The target is a CARD domain-containing protein from Mytilus, possibly a single domain of it.

Target sequence: MLHTHQIQLQKNYMMFVHGVDCKTDIADHLYQSDVLSTDEKEEICNSALTELESNRILYHILFWKGEDAYTHLLEALKHGEYQDVATEMEKTELSDQEIQLCQIGKYNKV

Starting nanobody and first template, numbered sequentially along the chain: QVQLVESGGGLVQAGGSLRLSCAASGSISRIRWRGWYRQAPGKQRELVAAIDSGGSIFYADSVKGRFTLSRDNAKNTVYLQMNSLKPEDTAVYYCNVLTKSLYWGQGTQVTVSS

Nothing here is measured in a lab: all structures and all effects on binding are computed predictions.

## Design 1: position 52

What does D52E do in the binder's CDR2?

Result: The design is expected to be a much weaker binder. D52 hydrogen-bonds to target H18 and rests against it, whereas the variant cannot be placed reliably on the target. Glutamate keeps the charge but adds a carbon, which suggests that reach matters here. The template keeps D52.

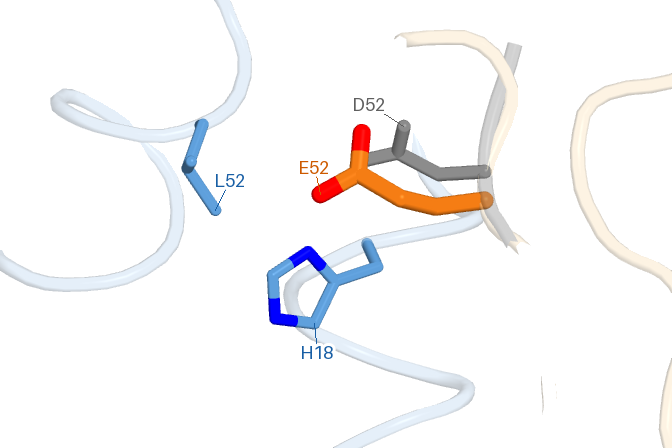
The binder's D52E swap near target H18 and L52, with the old side chain gray, the new one orange and target residues blue. Throughout, dashed lines are the polar contacts of just the one model drawn; the description keeps to bonds found in a majority of the models.

## Design 2: positions 100 and 102

How do K100Y and L102M fare together in CDR3?

Result: Predicted affinity is far lower, and neither swap is kept. K100 hydrogen-bonds to the backbone of target G80 and lies along E81 and Y82. L102 touches target M15, D84 and E88, and its backbone bonds to D84. The variant has no dependable pose, and either swap could be responsible.

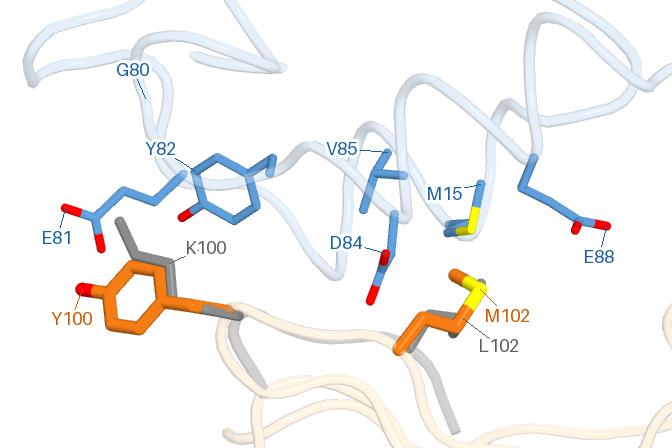
K100Y and L102M with target M15, G80, E81, Y82, D84 and E88.

## Design 3: positions 56 and 101

What follows from S56N in CDR2 plus S101K in CDR3?

Result: The modelled interaction gets stronger, and this design becomes the template. The contacts do not show why: position 56 makes no lasting contact in either form, and position 101 only grazes target D84. Lysine may suit that acidic neighbor, but neither swap is tested alone.

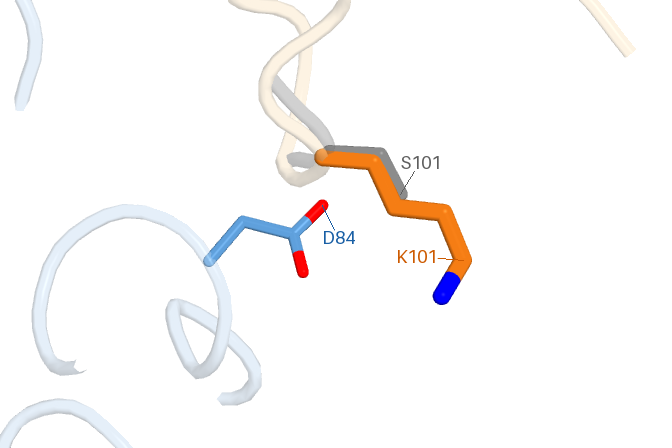
S101K beside target D84.

## Design 4: positions 58 and 100

What happens with F58L in CDR2 and K100A in CDR3?

Result: The pair is expected to reduce affinity sharply, so the template stands. F58 lays its ring against target M14, while K100 reaches G80, E81 and Y82. Both replacements are smaller, and alanine has no side-chain hydrogen-bond donor. Lost contact is a plausible cause, though the variant's placement is too uncertain to tell.

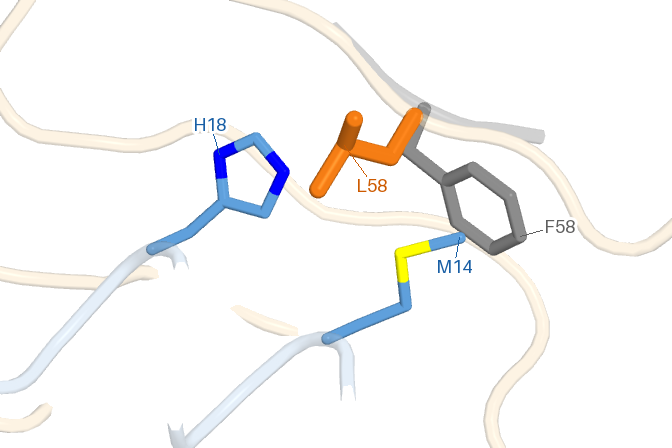
F58L near target M14 and H18.

## Design 5: positions 32 and 100

How does the binder respond to R32S in CDR1 with K100R in CDR3?

Result: Predicted affinity is higher, and both swaps enter the template. R32 touches target G19, forms a salt bridge with E51 and hydrogen-bonds to Y82. Serine gives up the E51 and Y82 links but stays against G19 and bonds to its backbone. R100 retains the G80 bond and Y82 contact while leaving E81. The salt bridge appears dispensable, although the gain cannot be assigned to either swap.

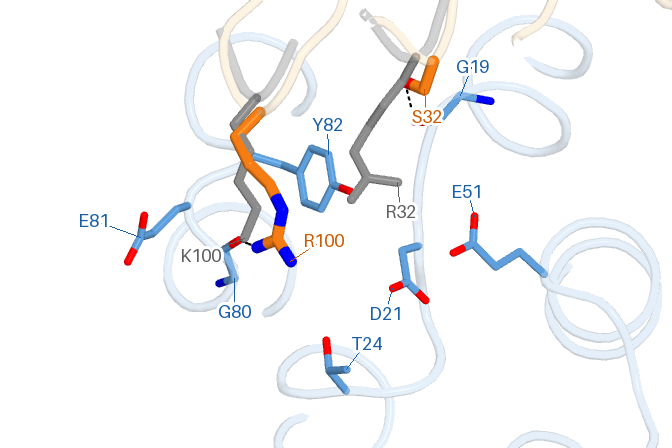
R32S and K100R among target G19, E51, G80, E81 and Y82.

## Design 6: positions 32 and 58

What is the effect of S32E together with F58Y?

Result: The modelled interaction gets much weaker, and both swaps are dropped. E32 still touches target G19 but loses the backbone bond and brings a negative charge close to target E51. Y58 meets target M14 as phenylalanine does, and binder Q44 gains a bond to the backbone of target L94. Repulsion at position 32 is a likely cause, but the tyrosine may contribute.

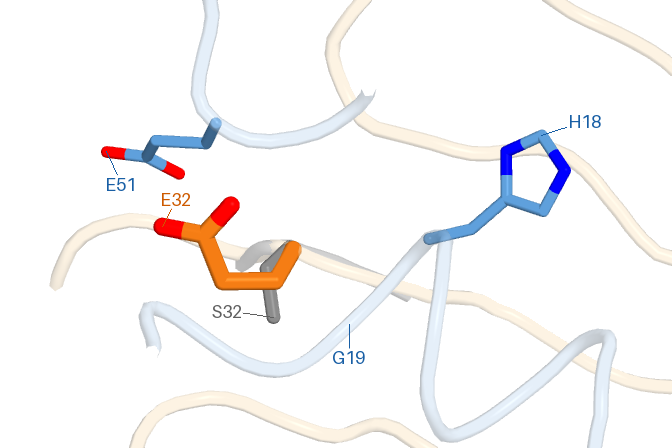
S32E near target H18, G19 and E51.

## Design 7: positions 52 and 100

What comes of pairing D52N with R100K?

Result: This design is expected to be a weaker binder, leaving the template unchanged. N52 preserves the hydrogen bond and contact with target H18. K100 keeps target G80 and Y82 and regains E81. With no contact lost, the cause is unclear; aspartate's charge or arginine's broad, flat tip may matter.

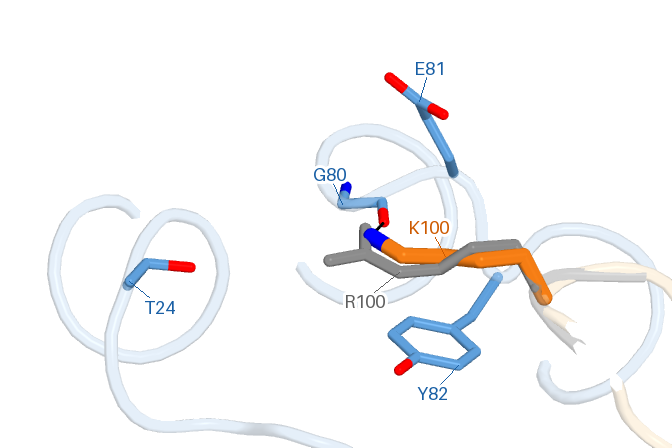
R100K with target G80, E81 and Y82.

## Design 8: positions 56 and 98

What if N56Y in CDR2 accompanies L98Y in CDR3?

Result: Predicted affinity is much lower, and neither tyrosine is retained. In the current template N56 just brushes target H18 and L52, while L98 nestles against target G19 and V85. No reliable complex emerges for the variant. A bulky ring may crowd the leucine's site, though position 56 could share the blame.

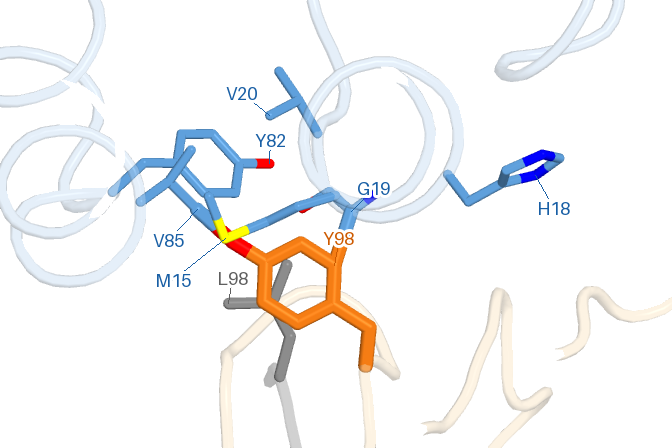
L98Y among target M15, G19, V20, Y82 and V85.

## Design 9: positions 32 and 101

How do two aspartates, S32D and K101D, affect the design?

Result: They are expected to reduce affinity greatly and are set aside. S32 bonds to the backbone of target G19, and K101 skims target D84; the variant's position on the target is unresolved. Both swaps put negative charge near acidic target residues, E51 and D84, so repulsion is a reasonable inference.

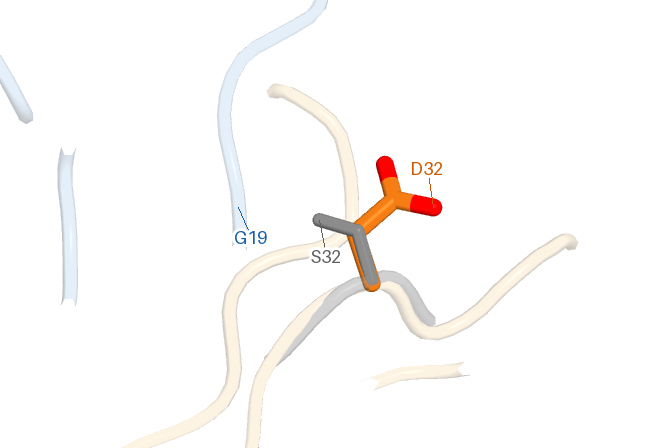
S32D beside target G19.

## Design 10: position 30

What does R30H do in CDR1?

Result: Predicted affinity is about the same, and the template keeps R30. This arginine forms a salt bridge with target E51 in the starting design, but by now it has no stable target contact. Histidine has none either, which probably explains why the swap matters so little.

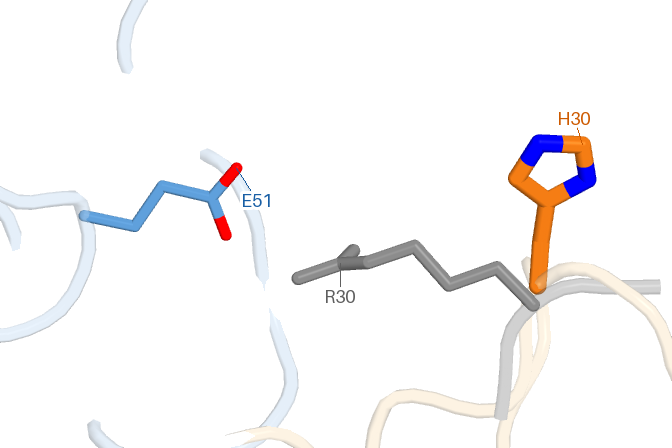
R30H and target E51.

## Design 11: position 33

What happens when W33Y changes the aromatic ring in CDR1?

Result: The swap is expected to enhance affinity and joins the template. W33 lies against target M14, M15 and H18, whereas Y33 keeps the methionines and releases H18. Binder Q44, in the framework, also gains a bond to the backbone of target L94. The smaller ring may let the binder settle more comfortably. That bond also appears in Design 6, so it is no guarantee of improvement.

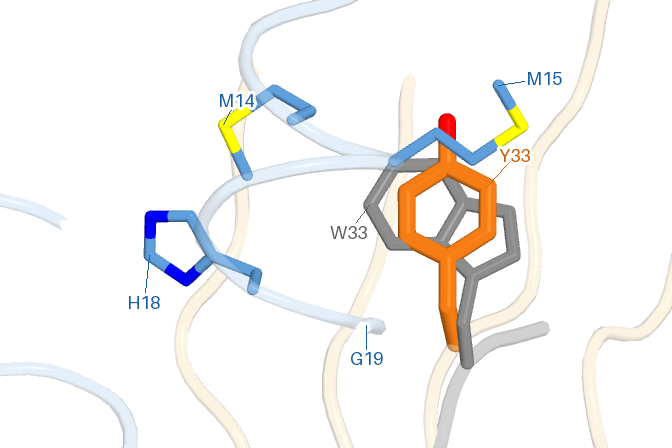
W33Y against target M14, M15, H18 and G19.

## Design 12: positions 32 and 98

How does S32K fare alongside L98G?

Result: A far weaker binder is predicted, so the template stays. K32 trades the bond to the backbone of target G19 for a salt bridge with E51. G98 loses leucine's contacts with target G19 and V85. Binder Y33, A50 and L102 pick up target G19, M14 and V85 respectively, while Q44 loses its L94 bond. The new contacts may fail to offset the missing leucine, though lysine's own effect is unknown.

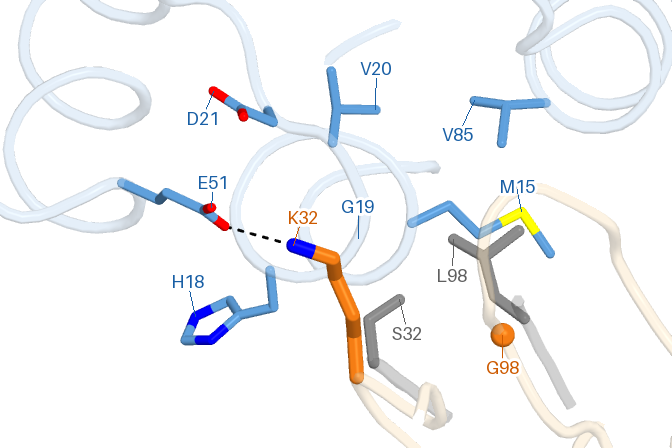
S32K and L98G with target G19, E51 and V85.

## Design 13: positions 98 and 101

What do L98Y and K101R do together?

Result: The modelled interaction gets far weaker, and neither swap carries forward. L98 sits against target G19 and V85, and K101 lightly touches target D84, but the variant cannot be positioned with confidence. Arginine preserves the charge at a peripheral site, so suspicion falls on the tyrosine shared with Design 8.

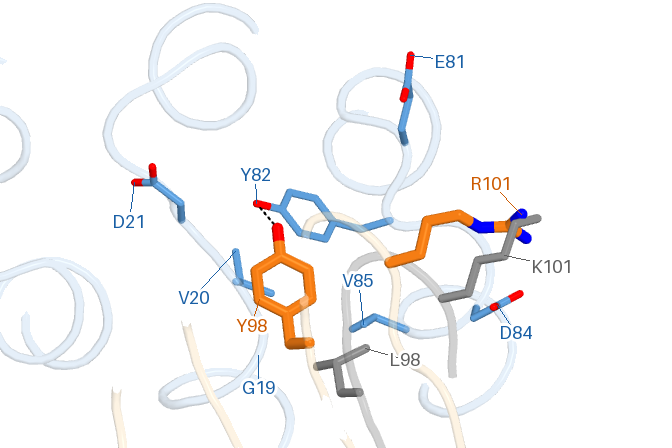
L98Y and K101R near target G19, Y82, D84 and V85.

## Design 14: positions 33 and 58

What is the outcome of Y33W combined with F58M?

Result: Predicted affinity is lower, so Y33 and F58 remain. Tryptophan regains target H18, and M58 touches H18 as well as M14. Binder Q44 loses its bond to target L94. The decline agrees with the preference for tyrosine in Design 11, leaving methionine's share uncertain.

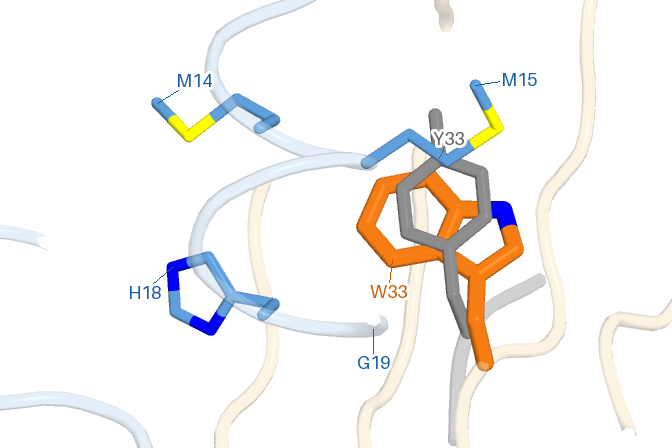
Y33W with target M14, M15, H18 and G19.

## Design 15: positions 50 and 101

How does A50M in CDR2 work with K101I?

Result: The pair is expected to reduce affinity and is not adopted. A50 only grazes target M14, while methionine presses against M14 and H18. I101 brushes target D84 as lysine does, but without the positive charge. Crowding near H18 or the lost charge could explain the decline; the contacts cannot distinguish them.

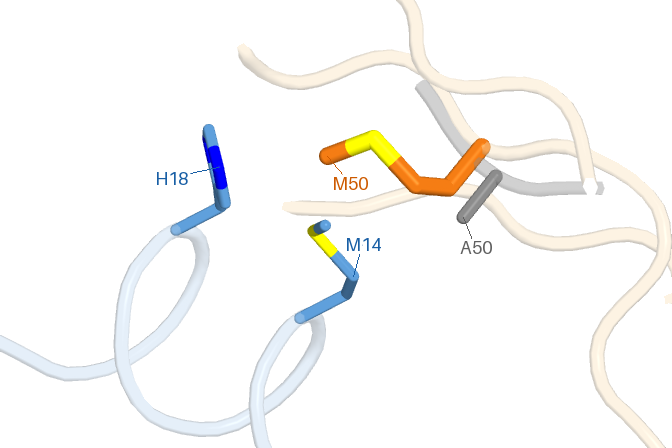
A50M beside target M14 and H18.

## Design 16: positions 52 and 100

What follows from D52Q with R100Y?

Result: This design is expected to be a much weaker binder, and the template is retained. D52 bonds to target H18, and R100 now simply rests on target Y82. The variant finds no trustworthy pose. Glutamine lengthens position 52 as in Design 1, and tyrosine removes the charge at 100 as in Design 2, so either may be at fault.

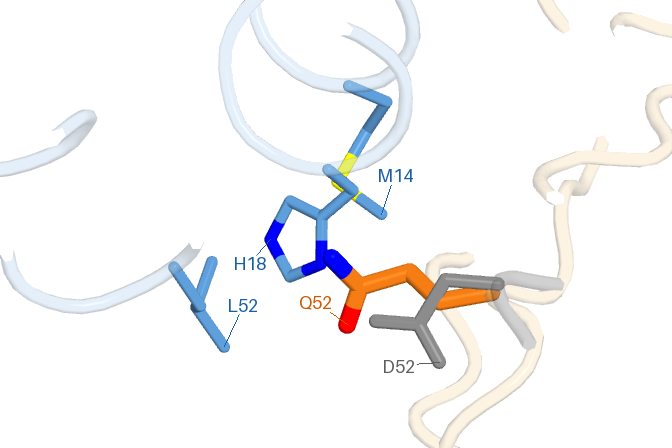
D52Q, overlaid on the template's pose, with target M14, H18 and L52.

## Design 17: position 98

What does L98V do on its own?

Result: The modelled interaction gets much weaker, and L98 stays. Valine keeps target V85 but exchanges G19 for M15, while binder Y33 picks up G19. Both side chains are hydrophobic, so leucine's length and shape appear to matter. That also fits the designs carrying glycine or tyrosine here.

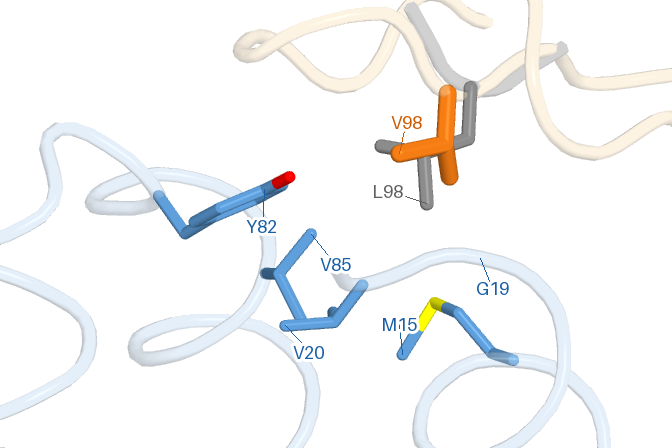
L98V among target M15, G19, V20, Y82 and V85.

## What this target wants

The best design overall is Design 11, which carries R32S, W33Y, S56N, K100R and S101K. It is expected to be a much stronger binder than the starting nanobody, and its interface is predicted with confidence.

Final sequence: QVQLVESGGGLVQAGGSLRLSCAASGSISRISYRGWYRQAPGKQRELVAAIDSGGNIFYADSVKGRFTLSRDNAKNTVYLQMNSLKPEDTAVYYCNVLTRKLYWGQGTQVTVSS

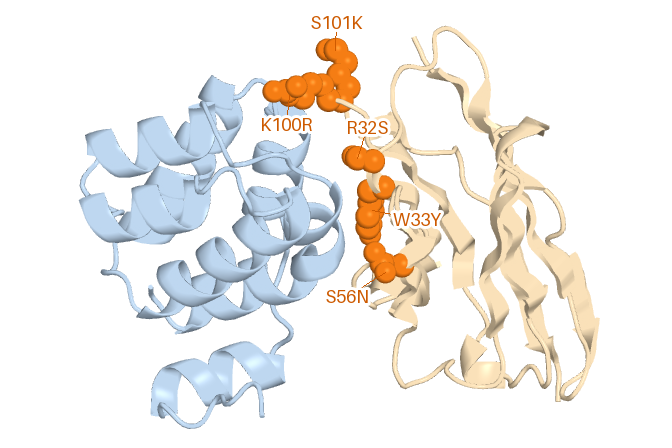
The final complex, with the target pale blue, the binder pale orange and side chains that differ from the start shown as orange spheres.

The predictions favor closely fitted side chains along the target's M14 to G19 stretch. Single swaps give the clearest evidence: tyrosine at binder position 33 against M14 and M15, aspartate at 52 for H18, and leucine at 98 against G19 and V85. Paired swaps point, less firmly, to a small serine at 32 for the G19 backbone, phenylalanine at 58 on M14, arginine at 100 on Y82, and lysine at 101 near D84.

Binder L102 adds contact with target M15, D84 and E88. The framework contributes too, though it is never varied: Q44 bonds to target K11 and the backbone of E93 and L94, L47 touches M14, and R45 pairs with E88 despite nearby K91.

The predictions favor avoiding a longer side chain at 52, a smaller or bulkier one at 98 and, more tentatively, acids at 32 or 101 and loss of positive charge at 100. On this surface, an extra contact or salt bridge does not by itself mean higher predicted affinity.